Interviewer: The target is bacterial SsrA-binding protein: MAKEKKSKGAFQELRNKKAFHNYIIEDKYEAGIVLTGTEVKSIRAGKAQITEAFVRVENGDAILYHAHIDEYKFGNVNNHNPLRPRKLLLHKAQINKLQSAIDAGGCTVVPLRLYFKGALVKVEIAVGKGKKLHDKRDSIKKKEASREAERAMKFRRK

The starting minibinder is: SPYSEEELEIKKEEARQEAVKILREDGYDAEEKDITVEFEEDEEPWFLATYQKGDKRLEIAIN

Predicted structure:
């Protein structure tokens, strides 16, 4: 996954541009994230992916799921699990707003950016609403129908 | 950039109008003046449309 680095050569951010294609992006929040030392090192090396990630609210906490942070190459037995769920650090009022949006349905909470703010790793997350465009729905339906027709044809040939 | 400066301006205007259409279909009171468009060139070219009217701010991608 390519990252735009226009500044003085240091890693700046990882963007989830797929989110803007899939959703209308509304409310955005800057969150802290609870990481291990090996995870921070891997992120600094640009070894992370957030395109499949999402956020849930569980027991009053915001949890980031399916963010992949590669094992740090020089890590020892104390290396991390790349896909472990990770706690996000947000104000209580922000977590309540996220919970309300999730409970109302029709939206998903996704990460938009993973970046450094000084020495700290931050995650920008957003409430994304599904687009009402039938063109996107039609394209997905056509792909699914095409895949199923292809599978049926494959198994019919004996 | 895959576009000349003239081509880019045409594409941005097309993206602005498409963004208005998408947002109106989703119930927003959108006009072309409410939308700014930025060209993005990661792996493939795309446009980021930002809607701003009063306190409401929305972002969507246009291909």
């Amino acid at each position: 996954m390519a990252k735009e680095k226009k500044s003085k050569g240091a890693f700046q951010e990882l963007r989830n541009k797929k989110a803007f294609h899939n959703y209308i992006i509304e409310d955005k929040y800057e969150a802290g994230i609870v990481l291990t030392g090996t995870e921070v090192k891997s992120i600094r090396a640009g070894k992370a992916q957030i395109t499949e990630a999402f956020v849930r609210v569980e027991n009053g906490d915001a949890i980031l799921y399916h963010a992949h942070i590669d094992e740090y190459k020089f890590g020892n037995v104390n290396n991390h699990n790349p896909l472990r769920p990770r706690k996000l650090l947000l104000h209580k009022a922000q977590i309540n707003k996220l919970q309300s949006a999730i409970d109302a349905g029709g939206c998903t909470v996704v990460p938009l950016r993973l970046y450094f703010k000084g020495a700290l790793v931050k995650v920008e997350i957003a409430v994304g609403k599904g687009k009402k465009l039938h063109d996107k729905r039609d394209s997905i339906k056509k792909k699914e129908a095409s895949r199923e027709a292809e599978r049926a044809m494959k198994f019919r040939r004996k | 950039s895959p576009y000349s400066e003239e081509e880019l301006e045409i594409k941005k205007e097309e993206a602005r109008q498409e963004a208005v259409k998408i947002l109106r279909e989703d119930g927003y009171d959108a006009e072309e003046k409410d939308i700014t468009v930025e060209f993005e060139e990661d792996e493939e070219p795309w446009f980021l449309a930002t809607y701003q009217k009063g306190d409401k701010r929305l972002e969507i991608a246009i291909n």

Designer: All structures and binding effects here are computational predictions, with no experimental measurements behind them.

Interviewer: What happens with Asp26 to Asn, in the binder's first helix?

Designer: It outperforms the starting design in silico and becomes the parent sequence. Both side chains rest against target Ile24 and Lys132 and hydrogen-bond to the Lys132 backbone, so the contacts leave the gain unexplained.

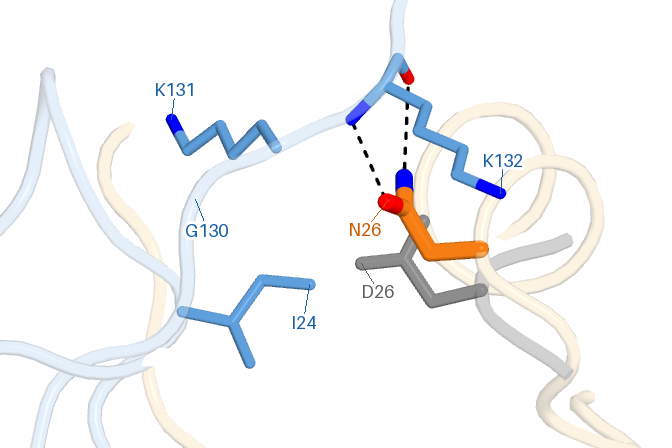
Asp26 to Asn, with the old side chain gray, the new one orange, and target Ile24, Gly130, Lys131 and Lys132 blue. Only one of the repeated predictions is pictured each time, with dashes for its possible hydrogen bonds; the text counts only contacts that most of the models share.

Interviewer: And Glu59 to Gln with Ala61 to Gly, in the third strand?

Designer: Tighter binding is predicted, and both are kept. Gln59 replaces a salt bridge to target Lys28 with a hydrogen bond, retaining its backbone pairing with target Ile25. Gly61 gives up alanine's packing against target Phe20 and His21, keeps the backbone bond to Phe20, and adds one to target Lys131. Either substitution could be responsible.

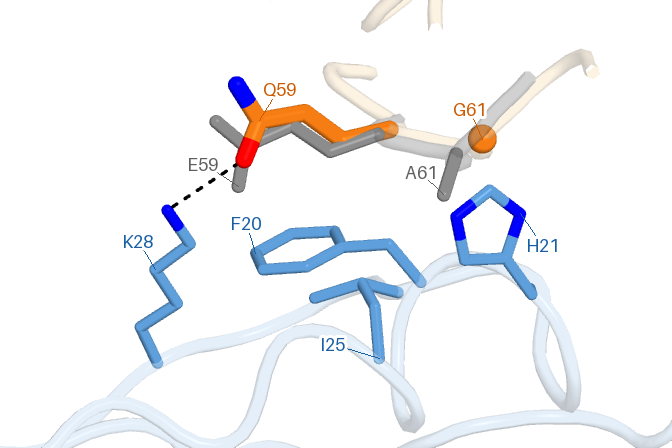
Glu59 to Gln and Ala61 to Gly, with target Phe20, His21, Ile25 and Lys28.

Interviewer: What about Glu18 to Asp with Ile60 to Leu?

Designer: Predicted binding is essentially unchanged, so the parent sequence stays. Position 18 loses only a glancing contact with target His134. Leu60 still meets target Lys131 but leaves target Ile24, which binder Tyr28 now touches, perhaps compensating.

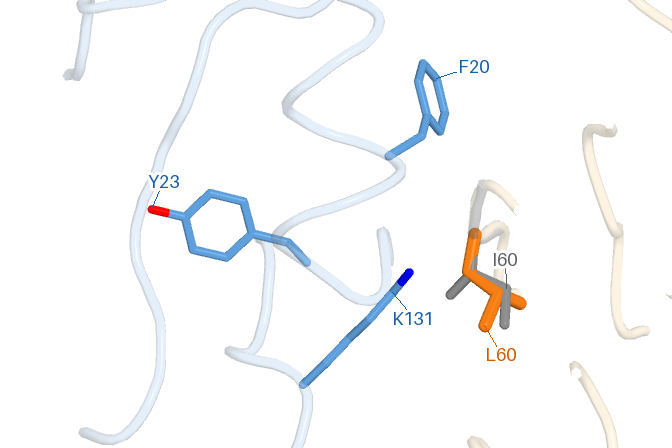
Ile60 to Leu, with the old binder overlaid on the new pose, near target Phe20, Tyr23 and Lys131.

Interviewer: Glu25 to Gly, in the helix?

Designer: It performs about as well as the parent sequence in silico and is not kept. Glutamate only grazes target Lys132 and His134, so there is probably little to lose. Glycine makes a backbone hydrogen bond to Lys132.

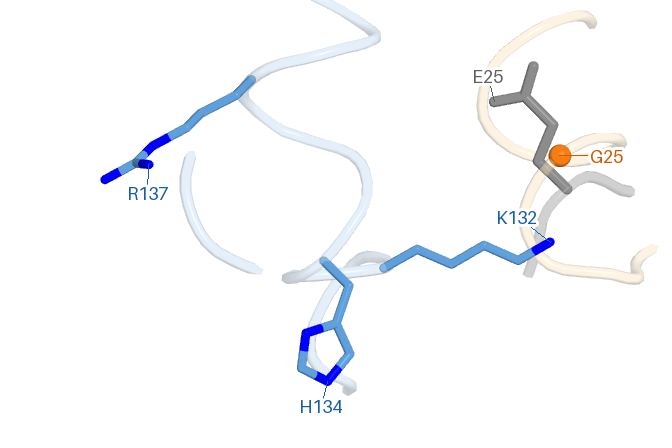
Glu25 to Gly, with target Lys132, His134 and Arg137.

Interviewer: How does Leu48 to Pro fare, in the second strand?

Designer: The variant is predicted to bind more weakly. Leucine's packing against target Phe20 disappears, as does binder Asp42's against target Lys17. Proline also lacks a backbone hydrogen-bond donor and may distort the strand.

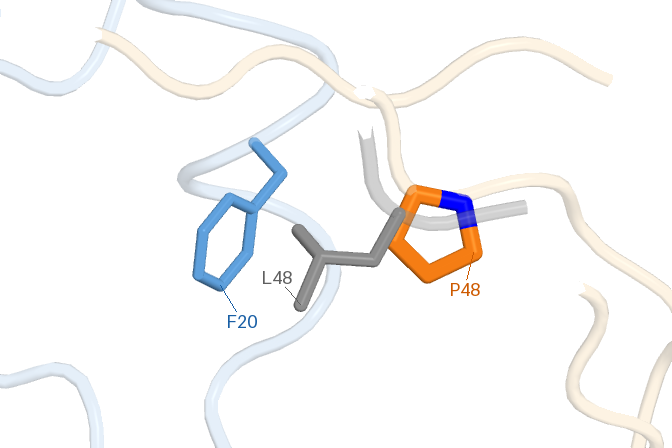
Leu48 to Pro, with target Phe20.

Interviewer: And Leu58 to Glu, in the third strand?

Designer: It underperforms in silico. Like leucine, glutamate lies against target Ile24 and Glu26, but it brings a negative charge close to that of Glu26, so repulsion is a likely cause. Binder Leu23 also loses contact with Ile24.

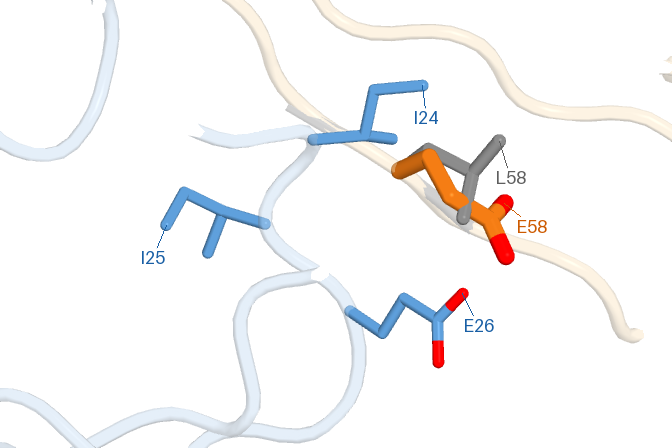
Leu58 to Glu, with the old binder overlaid on the new pose, near target Ile24, Ile25 and Glu26.

Interviewer: What of Glu25 to Tyr with Gly61 to Leu?

Designer: Weaker binding is predicted. Tyr25 gains packing along target Lys132, Leu133 and His134. Leu61 presses against target Phe20 and His21 but loses glycine's backbone hydrogen bonds. The binder shifts, and its Trp46 leaves Phe20. Bulk at 61 may prevent the backbones from meeting, though tyrosine could contribute too.

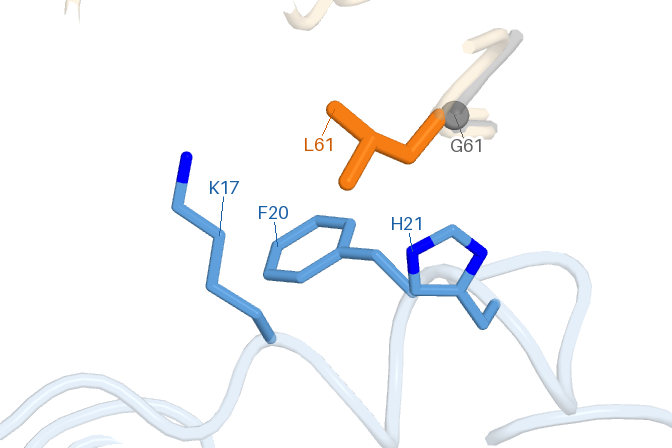
Gly61 to Leu, with target Lys17, Phe20 and His21.

Interviewer: Next, Asp42 to Glu with Leu58 to Phe?

Designer: This pair underperforms the parent sequence in silico. In its loop, Glu42 keeps the salt bridge to target Lys17 and adds one to target Arg15, but no longer packs against Lys17. Phe58 meets target Ile24 and Glu26 as leucine does. The ring may be too bulky, but the contacts give no clear answer.

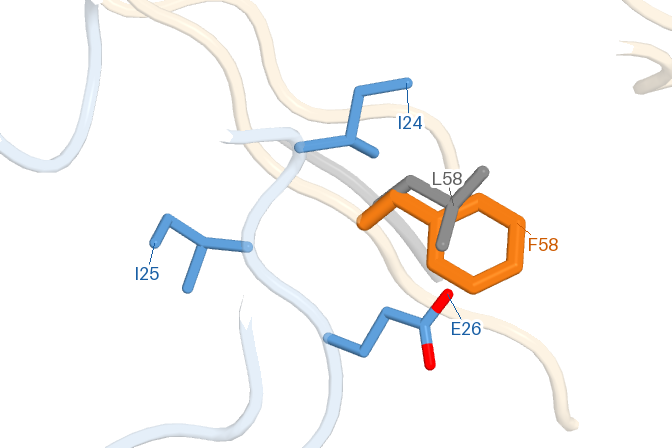
Leu58 to Phe, with target Ile24, Ile25 and Glu26.

Interviewer: Ile22 to Asp with Glu25 to Ile?

Designer: The prediction is weaker binding. Ile25 now sits against target His134, while position 22 still only brushes target Lys131 and His134. Those contacts don't account for the loss, although aspartate and isoleucine both tend to suit helices less well than the residues they replace.

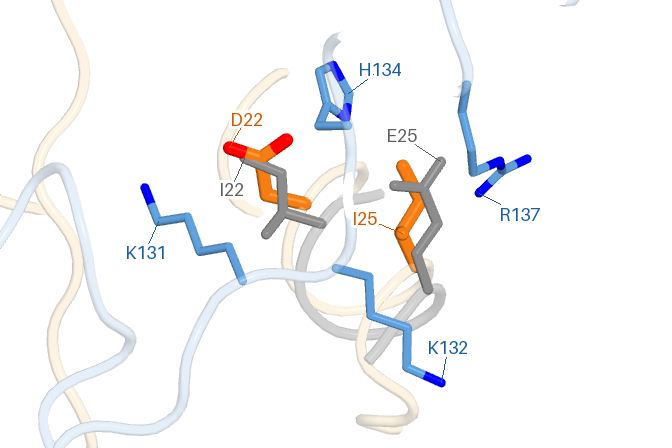
Glu25 to Ile and Ile22 to Asp, with target Lys131, Lys132, His134 and Arg137.

Interviewer: How about Glu18 to Asp with Gly61 to Ser?

Designer: The variant underperforms badly in silico. Asp18 again has no lasting target contact. Ser61 keeps the backbone pairing with target Phe20 and adds hydrogen bonds to the backbone of Phe20 and His21, but loses the bond to target Lys131. Since Asp18 appeared in a neutral pair earlier, suspicion falls on serine, which may crowd the site.

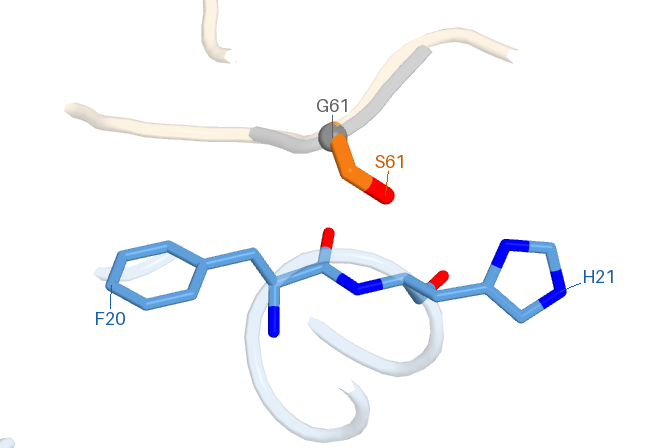
Gly61 to Ser, with the old binder overlaid on the new pose, near target Phe20 and His21.

Interviewer: And Leu23 to His with Asn26 to Lys?

Designer: Together they are predicted to bind more weakly. His23 preserves the contact with target Ile24, though it is more polar. Lys26 leaves target Lys132 and bonds to the backbone of target Gly130 instead. Losing that anchor, or adding positive charge beside target lysines, could hurt.

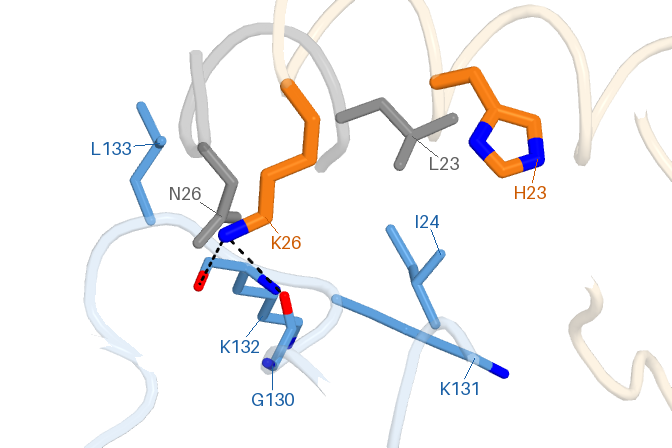
Asn26 to Lys and Leu23 to His, with target Ile24 and Gly130 through Leu133.

Interviewer: What does Ile22 to Tyr with Gln59 to Ile do?

Designer: It underperforms by a wide margin in silico. No reliable bound arrangement emerges, so the new contacts are unknown. Ile22 only skims the target, whereas Gln59 touches target Phe20, Ile25 and Lys28. Isoleucine cannot make glutamine's side-chain hydrogen bond to Lys28, but the fault could lie with either substitution.

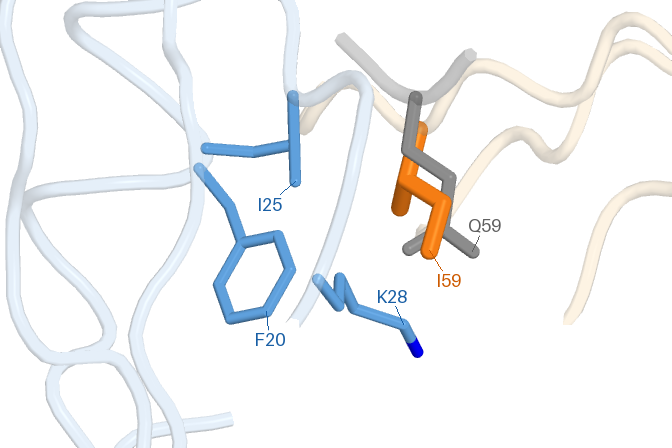
Gln59 to Ile, with target Phe20, Ile25 and Lys28.

Interviewer: Asn26 to Glu with Glu43 to Asp?

Designer: There is no appreciable change in silico, and neither is kept. Glu26 in the binder preserves asparagine's packing and its hydrogen bond to the backbone of target Lys132, while loop position 43 stays clear of the target. Negative charge at 26 therefore seems tolerable.

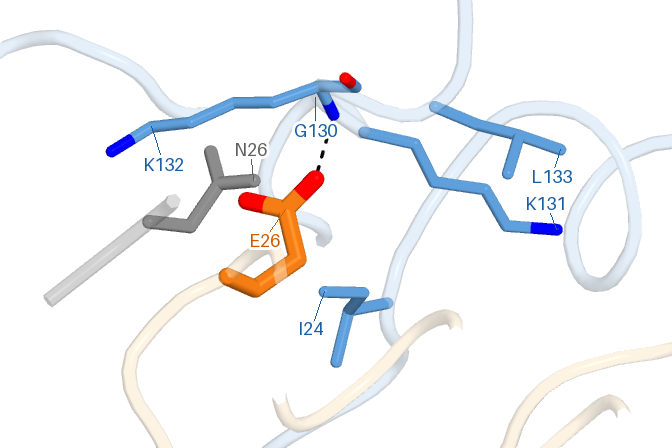
Asn26 to Glu, with target Ile24 and Gly130 through Leu133.

Interviewer: What about Asp42 to Tyr with Ile60 to Asp?

Designer: Binding is predicted to be far weaker. Tyr42 abandons the salt bridge to target Lys17 for contact with target Arg15, and binder Glu44 takes over at Lys17. Asp60 forms a salt bridge to target Lys131 but loses isoleucine's packing against it and target Ile24. Putting a charge in that nonpolar contact is a plausible cost, though untested alone.

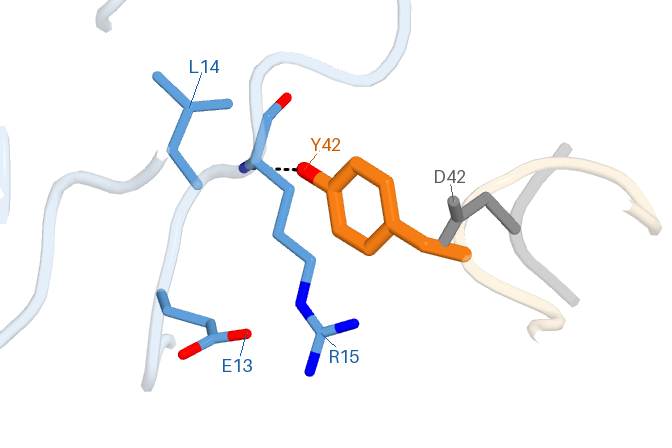
Asp42 to Tyr, with the old binder overlaid on the new pose, near target Glu13, Leu14 and Arg15.

Interviewer: And Glu25 to Leu with Glu41 to Asp?

Designer: This variant outperforms in silico and becomes the parent sequence. Leu25 turns a marginal contact into packing against target Leu133 and His134, while position 41, in the first strand, remains off the interface. A helix-friendly nonpolar side chain at 25 is the likelier contributor. Tyrosine and isoleucine also packed here in variants that fared worse, but each came with another substitution.

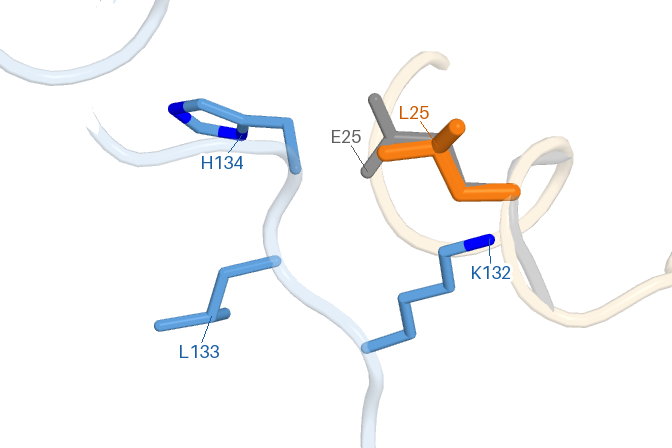
Glu25 to Leu, with the old binder overlaid on the new pose, near target Lys132, Leu133 and His134.

Interviewer: How does Glu9 to Lys with Leu58 to Ala do?

Designer: It is predicted to bind more tightly, and both carry forward. Helix position 9 has no stable target contact either way. Ala58 only grazes target Ile24, Ile25 and Glu26, and binder Leu23 leaves Ile24, so added packing isn't the explanation. A smaller side chain may let the strands settle together, or Lys9 may act through overall charge or the fold.

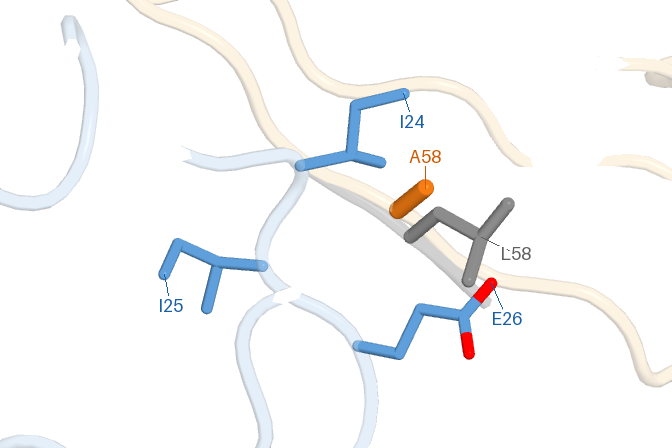
Leu58 to Ala, with target Ile24, Ile25 and Glu26.

Interviewer: And Ile62 to Trp, in the third strand?

Designer: The prediction is about level with the parent sequence, which stays. Tryptophan, like isoleucine, hardly reaches target His21. Elsewhere, binder Glu40 gains a salt bridge to target Lys17, while binder Trp46 loses contact with His21.

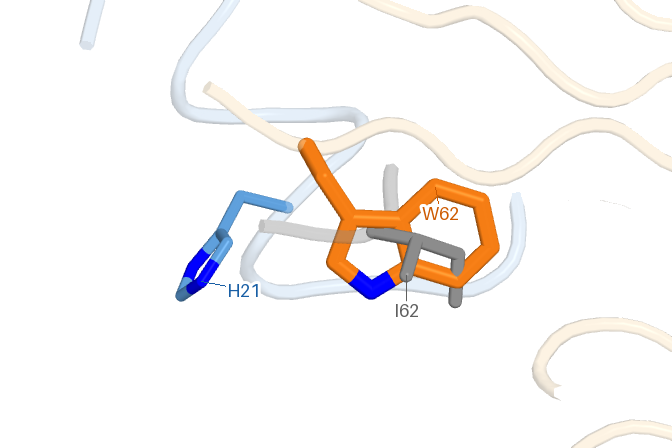
Ile62 to Trp, with target His21.

Interviewer: Which design comes out best overall?

Designer: The one carrying Lys9, Leu25, Asn26, Asp41, Ala58, Gln59 and Gly61. It far outperforms the start in silico, with a confidently predicted interface.

Its sequence is: SPYSEEELKIKKEEARQEAVKILRLNGYDAEEKDITVEFEDDEEPWFLATYQKGDKRAQIGIN

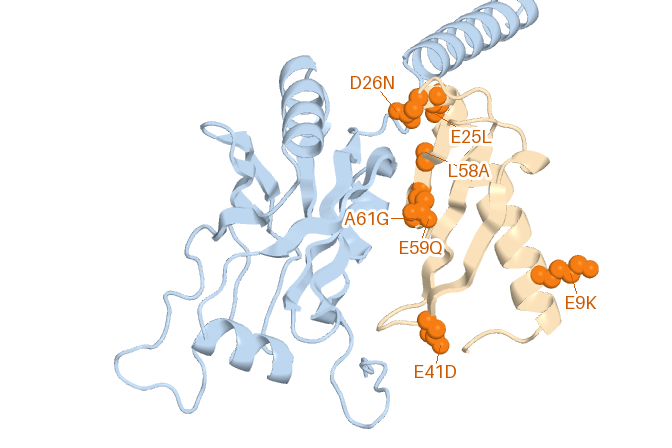
The final complex, with the target pale blue, the binder pale orange, and side chains that differ from the start as orange spheres.

Interviewer: What does this target want from a binder?

Designer: The predictions favor a strand whose backbone pairs with target Ile25 and Phe20, through binder positions 59 and 61. The best design has glycine at 61, a polar partner for target Lys28 at 59, nonpolar Ile60 against target Ile24, and small, uncharged Ala58. Binder Trp46 and Leu48 cover target Phe20, while binder Glu40 and Asn63 supply polar contacts to target Arg15 and His21.

On the helix, they favor leucine at 25 against target Leu133 and His134, and a side chain at 26, such as asparagine, that hydrogen-bonds to the backbone of target Lys132.

They argue against proline at 48 and negative charge at 58. Less certainly, because these came in pairs, they also disfavor leucine or serine at 61, phenylalanine at 58, isoleucine at 59, aspartate at 60 and lysine at 26.